Engineer: What surface does this minibinder cover? Its target is a SIR2-like domain-containing protein from Bacillaceae.

Target sequence: MSNIEKIDRLIQSLIEEVPTLDTGFAIIDKYVKSIDESVDLGHFRNQLADSYKPFEDWLNRLLEKEKVPKAILAFNIGLFESEDYIQLYITGSTEWEINDDHWAANNDYFPEGRYPDISLYSELYNLLNENFYLGLFLTISSTITYTNTYLLEHSSRFSKGVIFATGFDDGDLYNFAKKTEETITVPT

Starting binder, 94 residues: MKVLRMLLRLFASFYSISKKSPKKREYIRKKIIDDLREAIELLKKEGENEEEVKELEEILEKIEGGVPPEELEELEDKLERVVERLMEKEQEKR

Here is the predicted structure of the unmutated complex.
């Protein structure tokens, strides 16, 4: 089994556990240790905890200033790697399909403020350079953890049934959350 | 090594390409072509990577020629082998 296939399986398993800030580090650490028990995630743990407030503030301000159209069915909490950084962004689509990622390129919600400056992603870029597969897993799992936390804490901002997905633009798309009335579920 | 990281990213793109919608698949194919050309240039500048350059050039030629979906796995395996050899070379420098 290739390293990328192992990472893909770990991300899928992590999605099923619905990680949040309260539980997410322990889940992430468990999966990283299953690959390499010697990895020390102490610094990452602190960065994960410290950067949620900026993530939350970004979305709070964004959704107040740039209202989500009612027709939006799914959000892409997307990622791309440039020469010097990892960029997080958000877009929304009036379409969604579980087995077809065409919708993630739709810009039906395309806010001006879609690009936050969150220091965790600078650290994740450094990790990507040091250990590509670890950095890939930590970037996607952190984004899932943050978005799940935000969705649970600010659920009234989103319509019932809205889907959330993440991934690098040149990699797999992971559908990781569907809003219900009181909580979130894994999309099927 | 910048080249190694580029090739690892490109390998991840190969893994995902068959799962993509037709429009996204074309985007990724163009990106793979551009990244392969840059990686080949960097490896040529570095020197001592003649075998890896030859194999990447073969992969590039097949992708540019419109490889059928059933041949993608073979190209993925070839690219993985190139990446593994470059990783071994990097470890030997340490």
């Amino acid at each position: 089994m290739s390293n990328i296939e192992k990472i893909d399986r770990l991300i899928q398993s992590l999605i099923e556990e619905v990680p949040t800030l309260d539980t997410g580090f322990a889940i992430i650490d468990k999966y990283v240790k299953s690959i390499d028990e010697s990895v020390d995630l102490g610094h990452f743990r602190n960065q994960l905890a410290d950067s949620y407030k900026p993530f939350e503030d970004w979305l709070n301000r964004l959704l107040e200033k740039e209202k989500v159209p009612k027709a939006i069915l799914a959000f892409n909490i997307g990622l791309f790697e440039s020469e010097d950084y990892i960029q997080l962004y958000i877009t929304g689509s009036t379409e969604w399909e579980i087995n077809d990622d065409h919708w993630a390129a739709n810009n039906d919600y395309f806010p001006e403020g879609r690009y936050p400056d969150i220091s965790l992603y600078s650290e994740l870029y450094n990790l990507l350079n040091e250990n590509f597969y670890l950095g890939l897993f930590l970037t996607i799992s952190s984004t899932i953890t943050y978005t799940n936390t935000y969705l649970l804490e600010h659920s009234s901002r989103f319509s019932k049934g809205v889907i959330f997905a993440t991934g690098f633009d040149d990699g797999d798309l992971y559908n990781f959350a569907k809003k219900t009335e009181e909580t979130i579920t894994v999309p099927t | 090594m910048k080249v190694l990281r580029m090739l690892l990213r490109l390998f991840a793109s190969f893994y995902s390409i068959s799962k993509k919608s037709p429009k996204k698949r074309e985007y990724i194919r163009k990106k793979i072509i551009d990244d392969l050309r840059e990686a080949i240039e960097l490896l040529k500048k570095e020197g001592e990577n003649e075998e890896e350059v030859k194999e990447l050039e073969e992969i590039l030629e097949k992708i540019e020629g419109g490889v059928p979906p059933e041949e993608l796995e073979e190209l993925e395996d070839k690219l993985e082998r190139v990446v593994e050899r470059l990783m071994e070379k990097e470890q030997e420098k340490r």

Analyst: It covers a hydrophobic patch, target I4, F132 and Y133, and nearby acids, target D8, E81, D101, D170 and D172. Binder helix 1 supplies most contacts, helped by the following loop and helices 2 and 4. All structures and outcomes here are computed, so they are plausible guesses rather than measurements. Residues are the binder's unless I call them the target's.

Engineer: Step 1 is R5V with K31L. Beneficial, detrimental or neutral?

Analyst: Predicted detrimental, so the start remains the running best. R5 in helix 1 forms a salt bridge with target E81, and K31 in helix 2 with target D170. Hydrophobic replacements cannot pair with these acids, which may explain the loss, but the variant cannot be placed reliably.

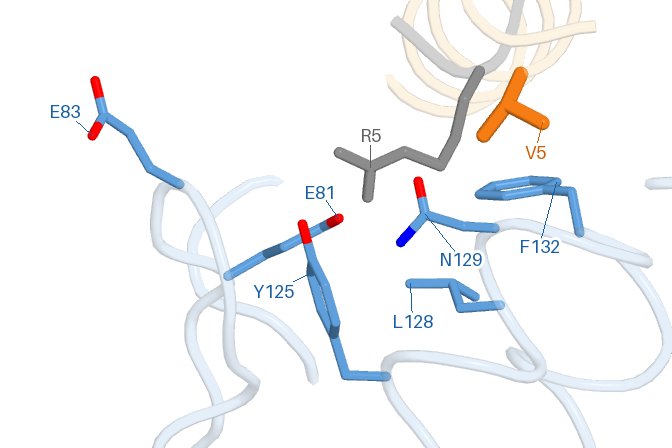
R5V near target E81, N129 and F132, with the old side chain gray, the new one orange and target residues blue. Dashes in these pictures mark polar contacts in a single prediction; some don't hold up in repeat predictions, and the text doesn't count them.

Engineer: Would you expect step 2, K19R, to destabilise the complex?

Analyst: No, it is likely stabilised, and R19 is kept. In helix 1, lysine pairs with target D8 and D172, while arginine pairs only with the latter. Its broad guanidinium group may fit that carboxylate better.

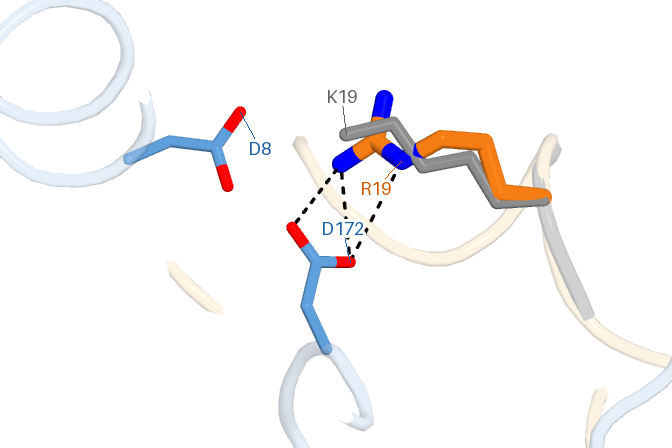
K19R beside target D8 and D172.

Engineer: What is step 3, S13T with I28T, likely to do to binding?

Analyst: Likely enhance it greatly, and both carry forward. T13 in helix 1 retains serine's packing and backbone hydrogen bond at target D170, though not the side-chain bond. In helix 2, T28 gives up packing there, while K24 gains a salt bridge to target D101. Threonine's methyl might steady position 13, but the contacts hardly explain so large a gain.

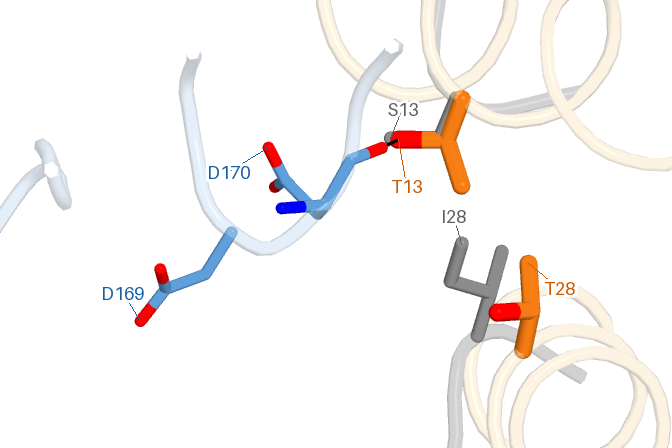
S13T and I28T near target D169 and D170.

Engineer: Would step 4, R5L with S21T, bind better or worse than the running best?

Analyst: Far worse, by prediction, so both are dropped. R5 pairs with target E81 and hydrogen-bonds to target N129, while loop residue S21 holds target D101 and H102. The variant has no trustworthy placement. Losing R5 is again a suspect, though neither step isolates it.

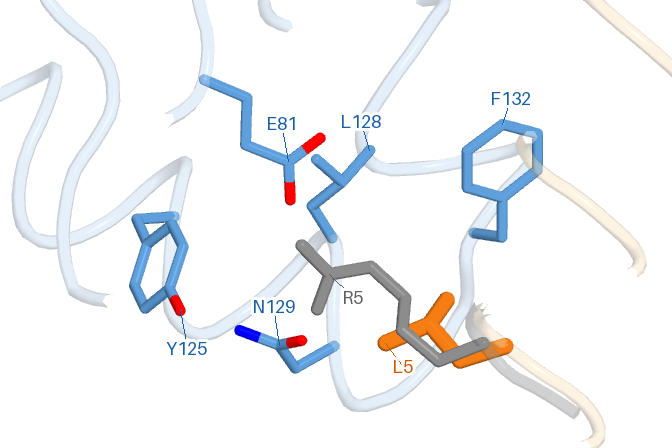
R5L among target E81, L128, N129 and F132.

Engineer: Quick check on step 5, F11E with K24R: gain, loss or wash?

Analyst: A predicted gain, and both are kept. E11 in helix 1 rests against target I4, as phenylalanine does, and adds a hydrogen bond to target Y133. R24 preserves the salt bridge to target D101 but loses the backbone bond. A carboxylate suits a tyrosine hydroxyl, so E11 plausibly contributes.

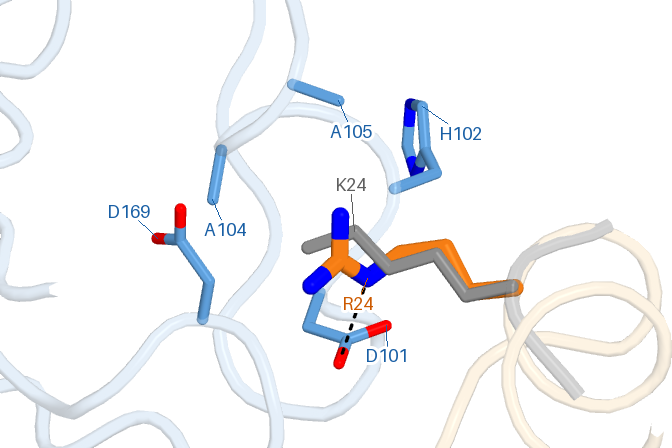
K24R near target D101, H102 and D169.

Engineer: What's the likely effect of step 6, S16A with E38R?

Analyst: Likely no real change, so the running best stands. Alanine in helix 1 lies against target G171 and D172 just as serine does, suggesting the hydroxyl is dispensable. Position 38 in helix 2 makes no lasting target contact either way.

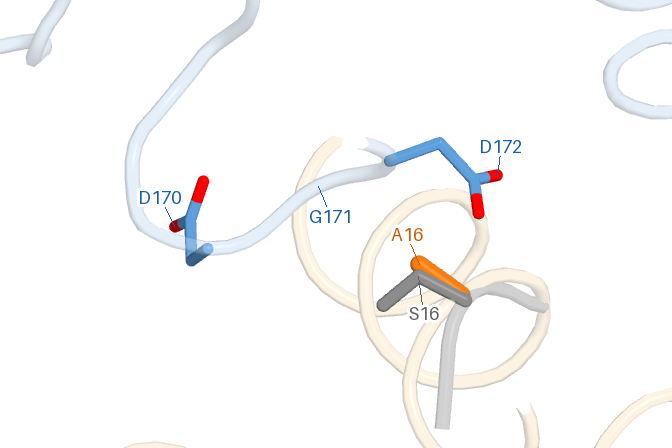
S16A beside target D170, G171 and D172.

Engineer: How would you label step 7, E11N with R19K?

Analyst: Detrimental in the prediction, and neither stays. The shorter N11 loses the packing with target I4 and the hydrogen bond to target Y133. K19 regains its bridge to target D8, but this reverses step 2, so both mutations may cost something.

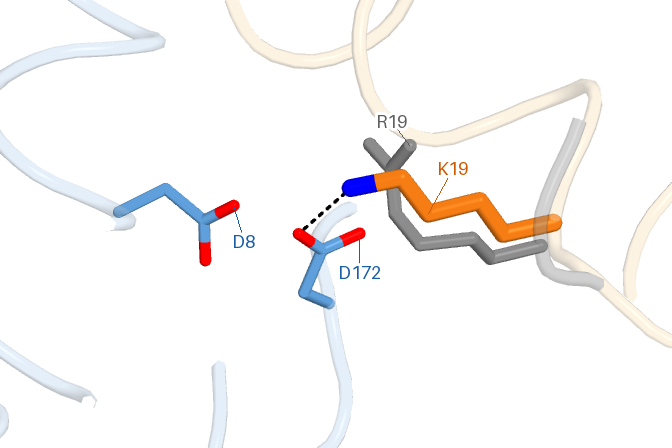
R19K beside target D8 and D172.

Engineer: Would step 8, L8G, R9Q and K31L, destabilise the complex?

Analyst: Yes, it likely would, so all are discarded. In helix 1, L8 covers target F132 and Y133, which glycine only grazes. Q9 trades a salt bridge with target E81 for a hydrogen bond to target D170, and L31 touches that aspartate without pairing charges. Lost packing, lost charge and a floppier helix could each contribute.

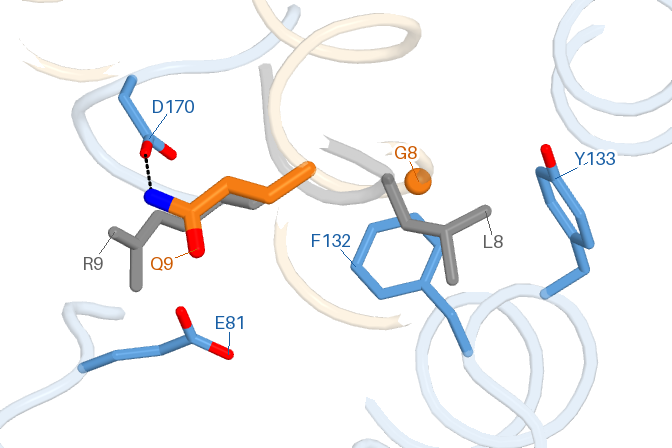
R9Q and L8G near target E81, F132, Y133 and D170.

Engineer: What should step 9, Y15F with K20S, do to binding?

Analyst: Likely diminish it, leaving the running best unchanged. F15 in helix 1 still lies against target I4, E5 and D8, but lacks the hydroxyl that bonds to that aspartate. In the loop, short S20 loses lysine's salt bridge to target D101 and its bond to the target G171 backbone. Either mutation could be responsible.

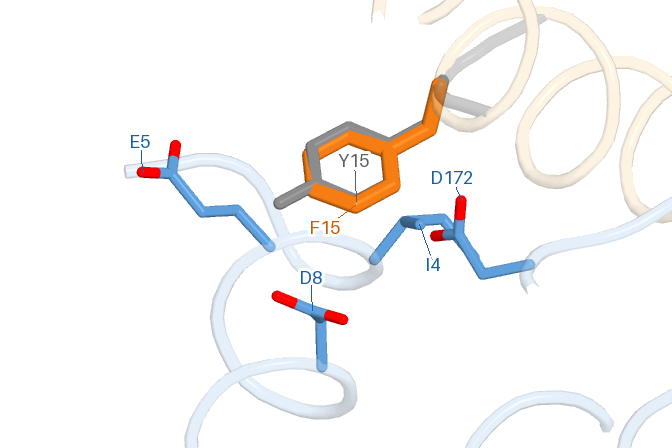
Y15F among target I4, E5, D8 and D172.

Engineer: Does step 10, L8Y, Y15F and E73F, bind better or worse than the running best?

Analyst: Neither; it is predicted about the same and is not adopted. Y8 covers target F132 and Y133 like leucine, F15 again loses its hydrogen bond, and position 73 in helix 4 stays free of the target. This points toward K20S in step 9, although compensation could mask a cost of F15 here.

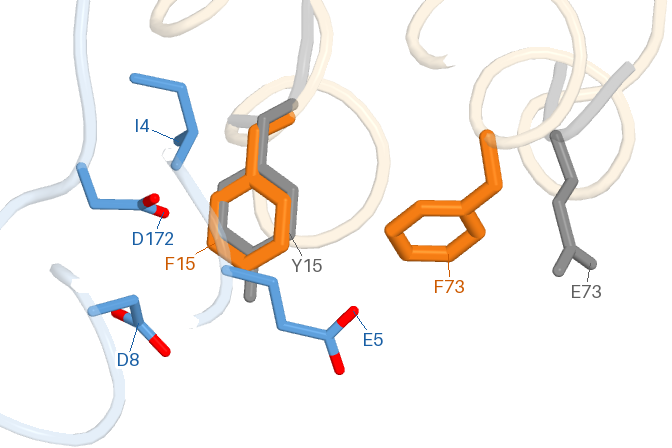
Y15F and E73F with target I4, E5, D8 and D172.

Engineer: Step 11 is L8A with T13I. Gain, loss or wash?

Analyst: A predicted loss, so neither is retained. A8 still meets target F132 and Y133, but offers less surface. I13 touches target D170 without a hydroxyl to bond to its backbone, and K20 loses its bridge to target D101. Thinner packing and lost polar contacts may both matter.

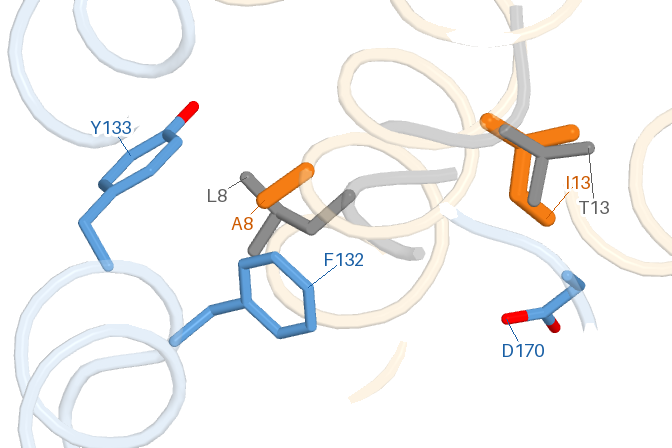
L8A and T13I near target F132, Y133 and D170.

Engineer: What effect do you expect from step 12, L8V with E11V?

Analyst: Likely a loss in binding, and both are set aside. V8 keeps contact with target F132 and Y133, but V11 leaves target I4 and cannot hydrogen-bond to the tyrosine. This echoes step 7, though valine's poor fit to helices could also count.

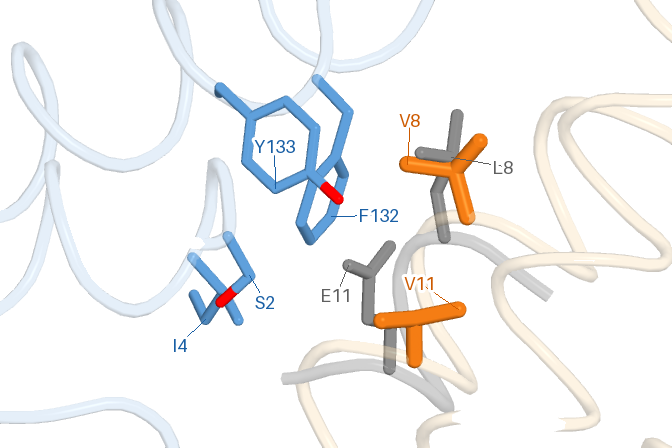
L8V and E11V near target I4, F132 and Y133.

Engineer: Choose a label for step 13, A12V with S16A.

Analyst: Beneficial, as modelled, and both join the running best. A12 in helix 1 only brushes the target, whereas valine reaches target I4 and F132. A16 stays against target G171 and D172. Since S16A belongs to a neutral pair in step 6, filling hydrophobic space with V12 is the likelier cause.

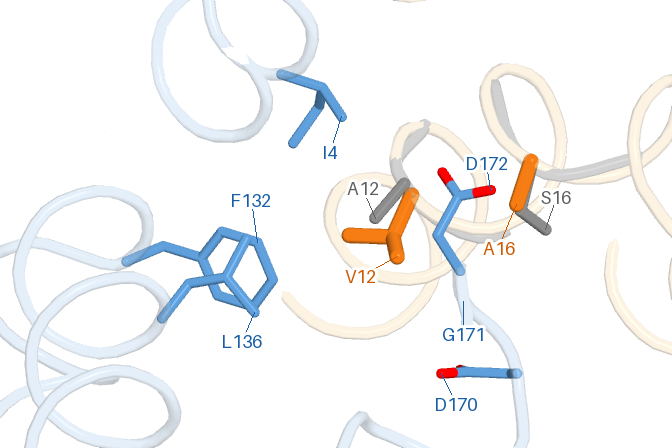
A12V and S16A near target I4, F132, G171 and D172.

Engineer: Would you expect step 14, K20S with P22G, to destabilise the complex?

Analyst: Yes, it is likely destabilised, so neither carries forward. S20 lets go of target D101 and G171, and neighbouring S21 loses target D101 and H102. Position 22 in helix 2 has no steady partner before or after, but glycine may loosen the adjoining loop. K20S again accompanies a loss.

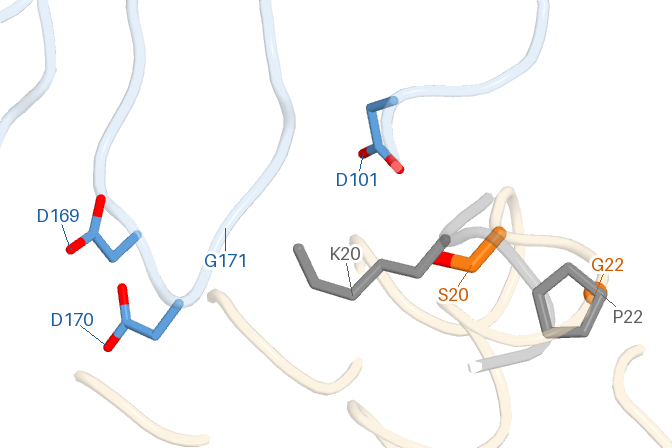
K20S and P22G near target D101 and G171.

Engineer: What is step 15, A16V, R19E and R24K, likely to do to binding?

Analyst: Likely diminish it sharply, and none is kept. V16 still meets target G171 and D172, and K24 still pairs with target D101. E19 loses the bridge to target D172, and K20 switches to that acid from its usual partners. Reversing a charge beside an acidic loop is the leading suspect.

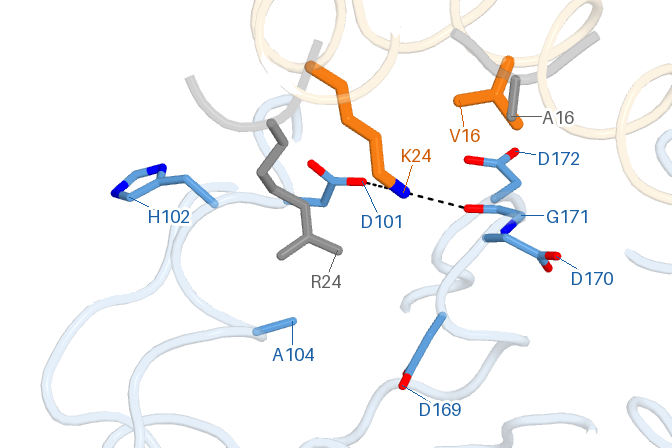
R24K and A16V near target D101, G171 and D172.

Engineer: Would step 16, R9Y with R19E, bind better or worse?

Analyst: Far worse in the prediction, so the running best holds. Y9 packs against target F132 and F168 and hydrogen-bonds to target E81, but forfeits arginine's salt bridges to target E81 and D170. E19 sits near target D172, where like charges should repel. The added packing apparently cannot offset these changes in charge.

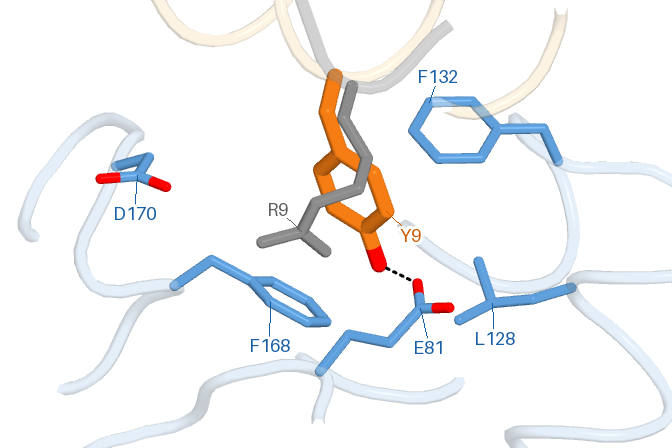
R9Y among target E81, F132, F168 and D170.

Engineer: Step 17 combines L8Y, T28L and E73F. Gain, loss or wash?

Analyst: A computed gain, and all are adopted. Y8 stays on target F132 and Y133, L28 restores packing with target D170, and F73 only skims target E5. R5 also picks up target Y125. L8Y and E73F appear in neutral step 10, hinting at L28, but the background differs, and step 3 improves while losing that same packing. The credit remains uncertain.

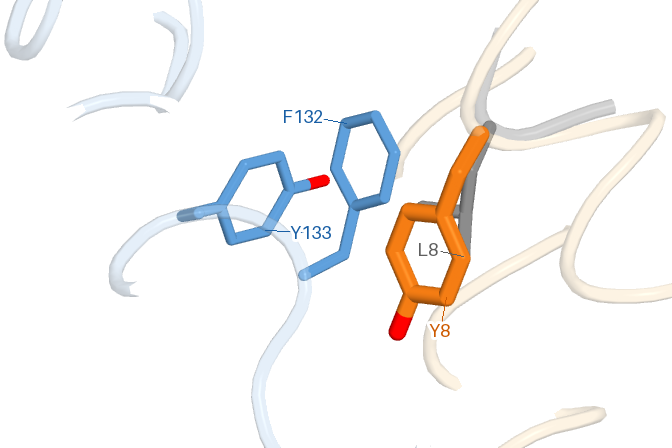
L8Y beside target F132 and Y133.

Engineer: What's the likely effect of step 18, Y8I with E11M?

Analyst: Likely a large loss in binding, so both are rejected. I8 still contacts target F132 and Y133, but M11 loses target I4 and the hydrogen bond to target Y133. R5 also slips from target Y125. Every replacement of E11 accompanies a loss, suggesting that bond matters, though none is tested alone.

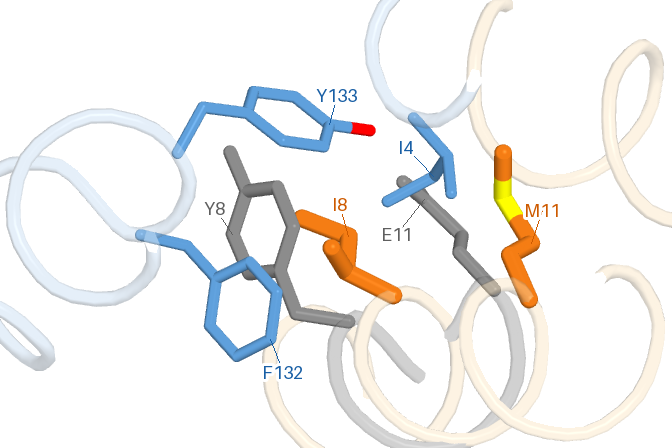
Y8I and E11M near target I4, F132 and Y133.

Engineer: Which design is best overall?

Analyst: The one from step 17, carrying L8Y, F11E, A12V, S13T, S16A, K19R, K24R, I28L and E73F. It is predicted to bind far better than the start, with a confidently modelled interface.

Its sequence: MKVLRMLYRLEVTFYAISRKSPKRREYLRKKIIDDLREAIELLKKEGENEEEVKELEEILEKIEGGVPPEELFELEDKLERVVERLMEKEQEKR

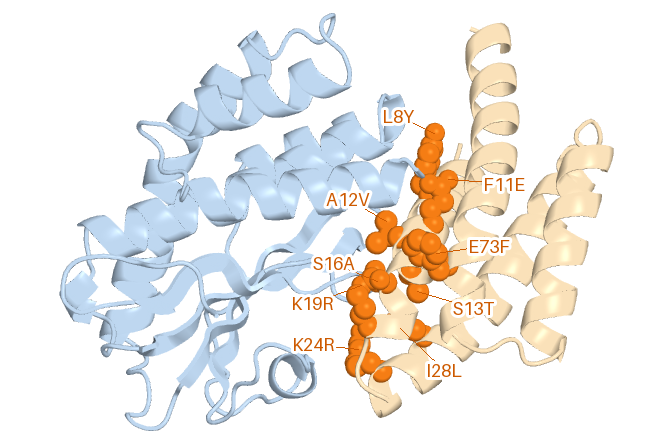
The whole final complex, with the target pale blue, the binder pale orange and side chains that differ from the start as orange spheres.

Engineer: What does this target want from a binder?

Analyst: The predictions favor a helix that covers the hydrophobic patch and offers positive charges to the surrounding acids: R5 and R9 for target E81, R19 for target D172, and loop residue K20, supported by S21, for target D101. Only the preference for R19 over lysine rests on a lone mutation.

On the patch, they favor leucine or tyrosine at 8, valine at 12, and glutamate at 11 to hydrogen-bond with target Y133. Threonine at 13 suits the target D170 backbone, a small residue fits at 16, and an aromatic ring at 15 covers target I4.

They argue against stripping or reversing those positive charges, shrinking position 8, replacing E11 or T13 with hydrophobic residues, or loosening the loop after helix 1.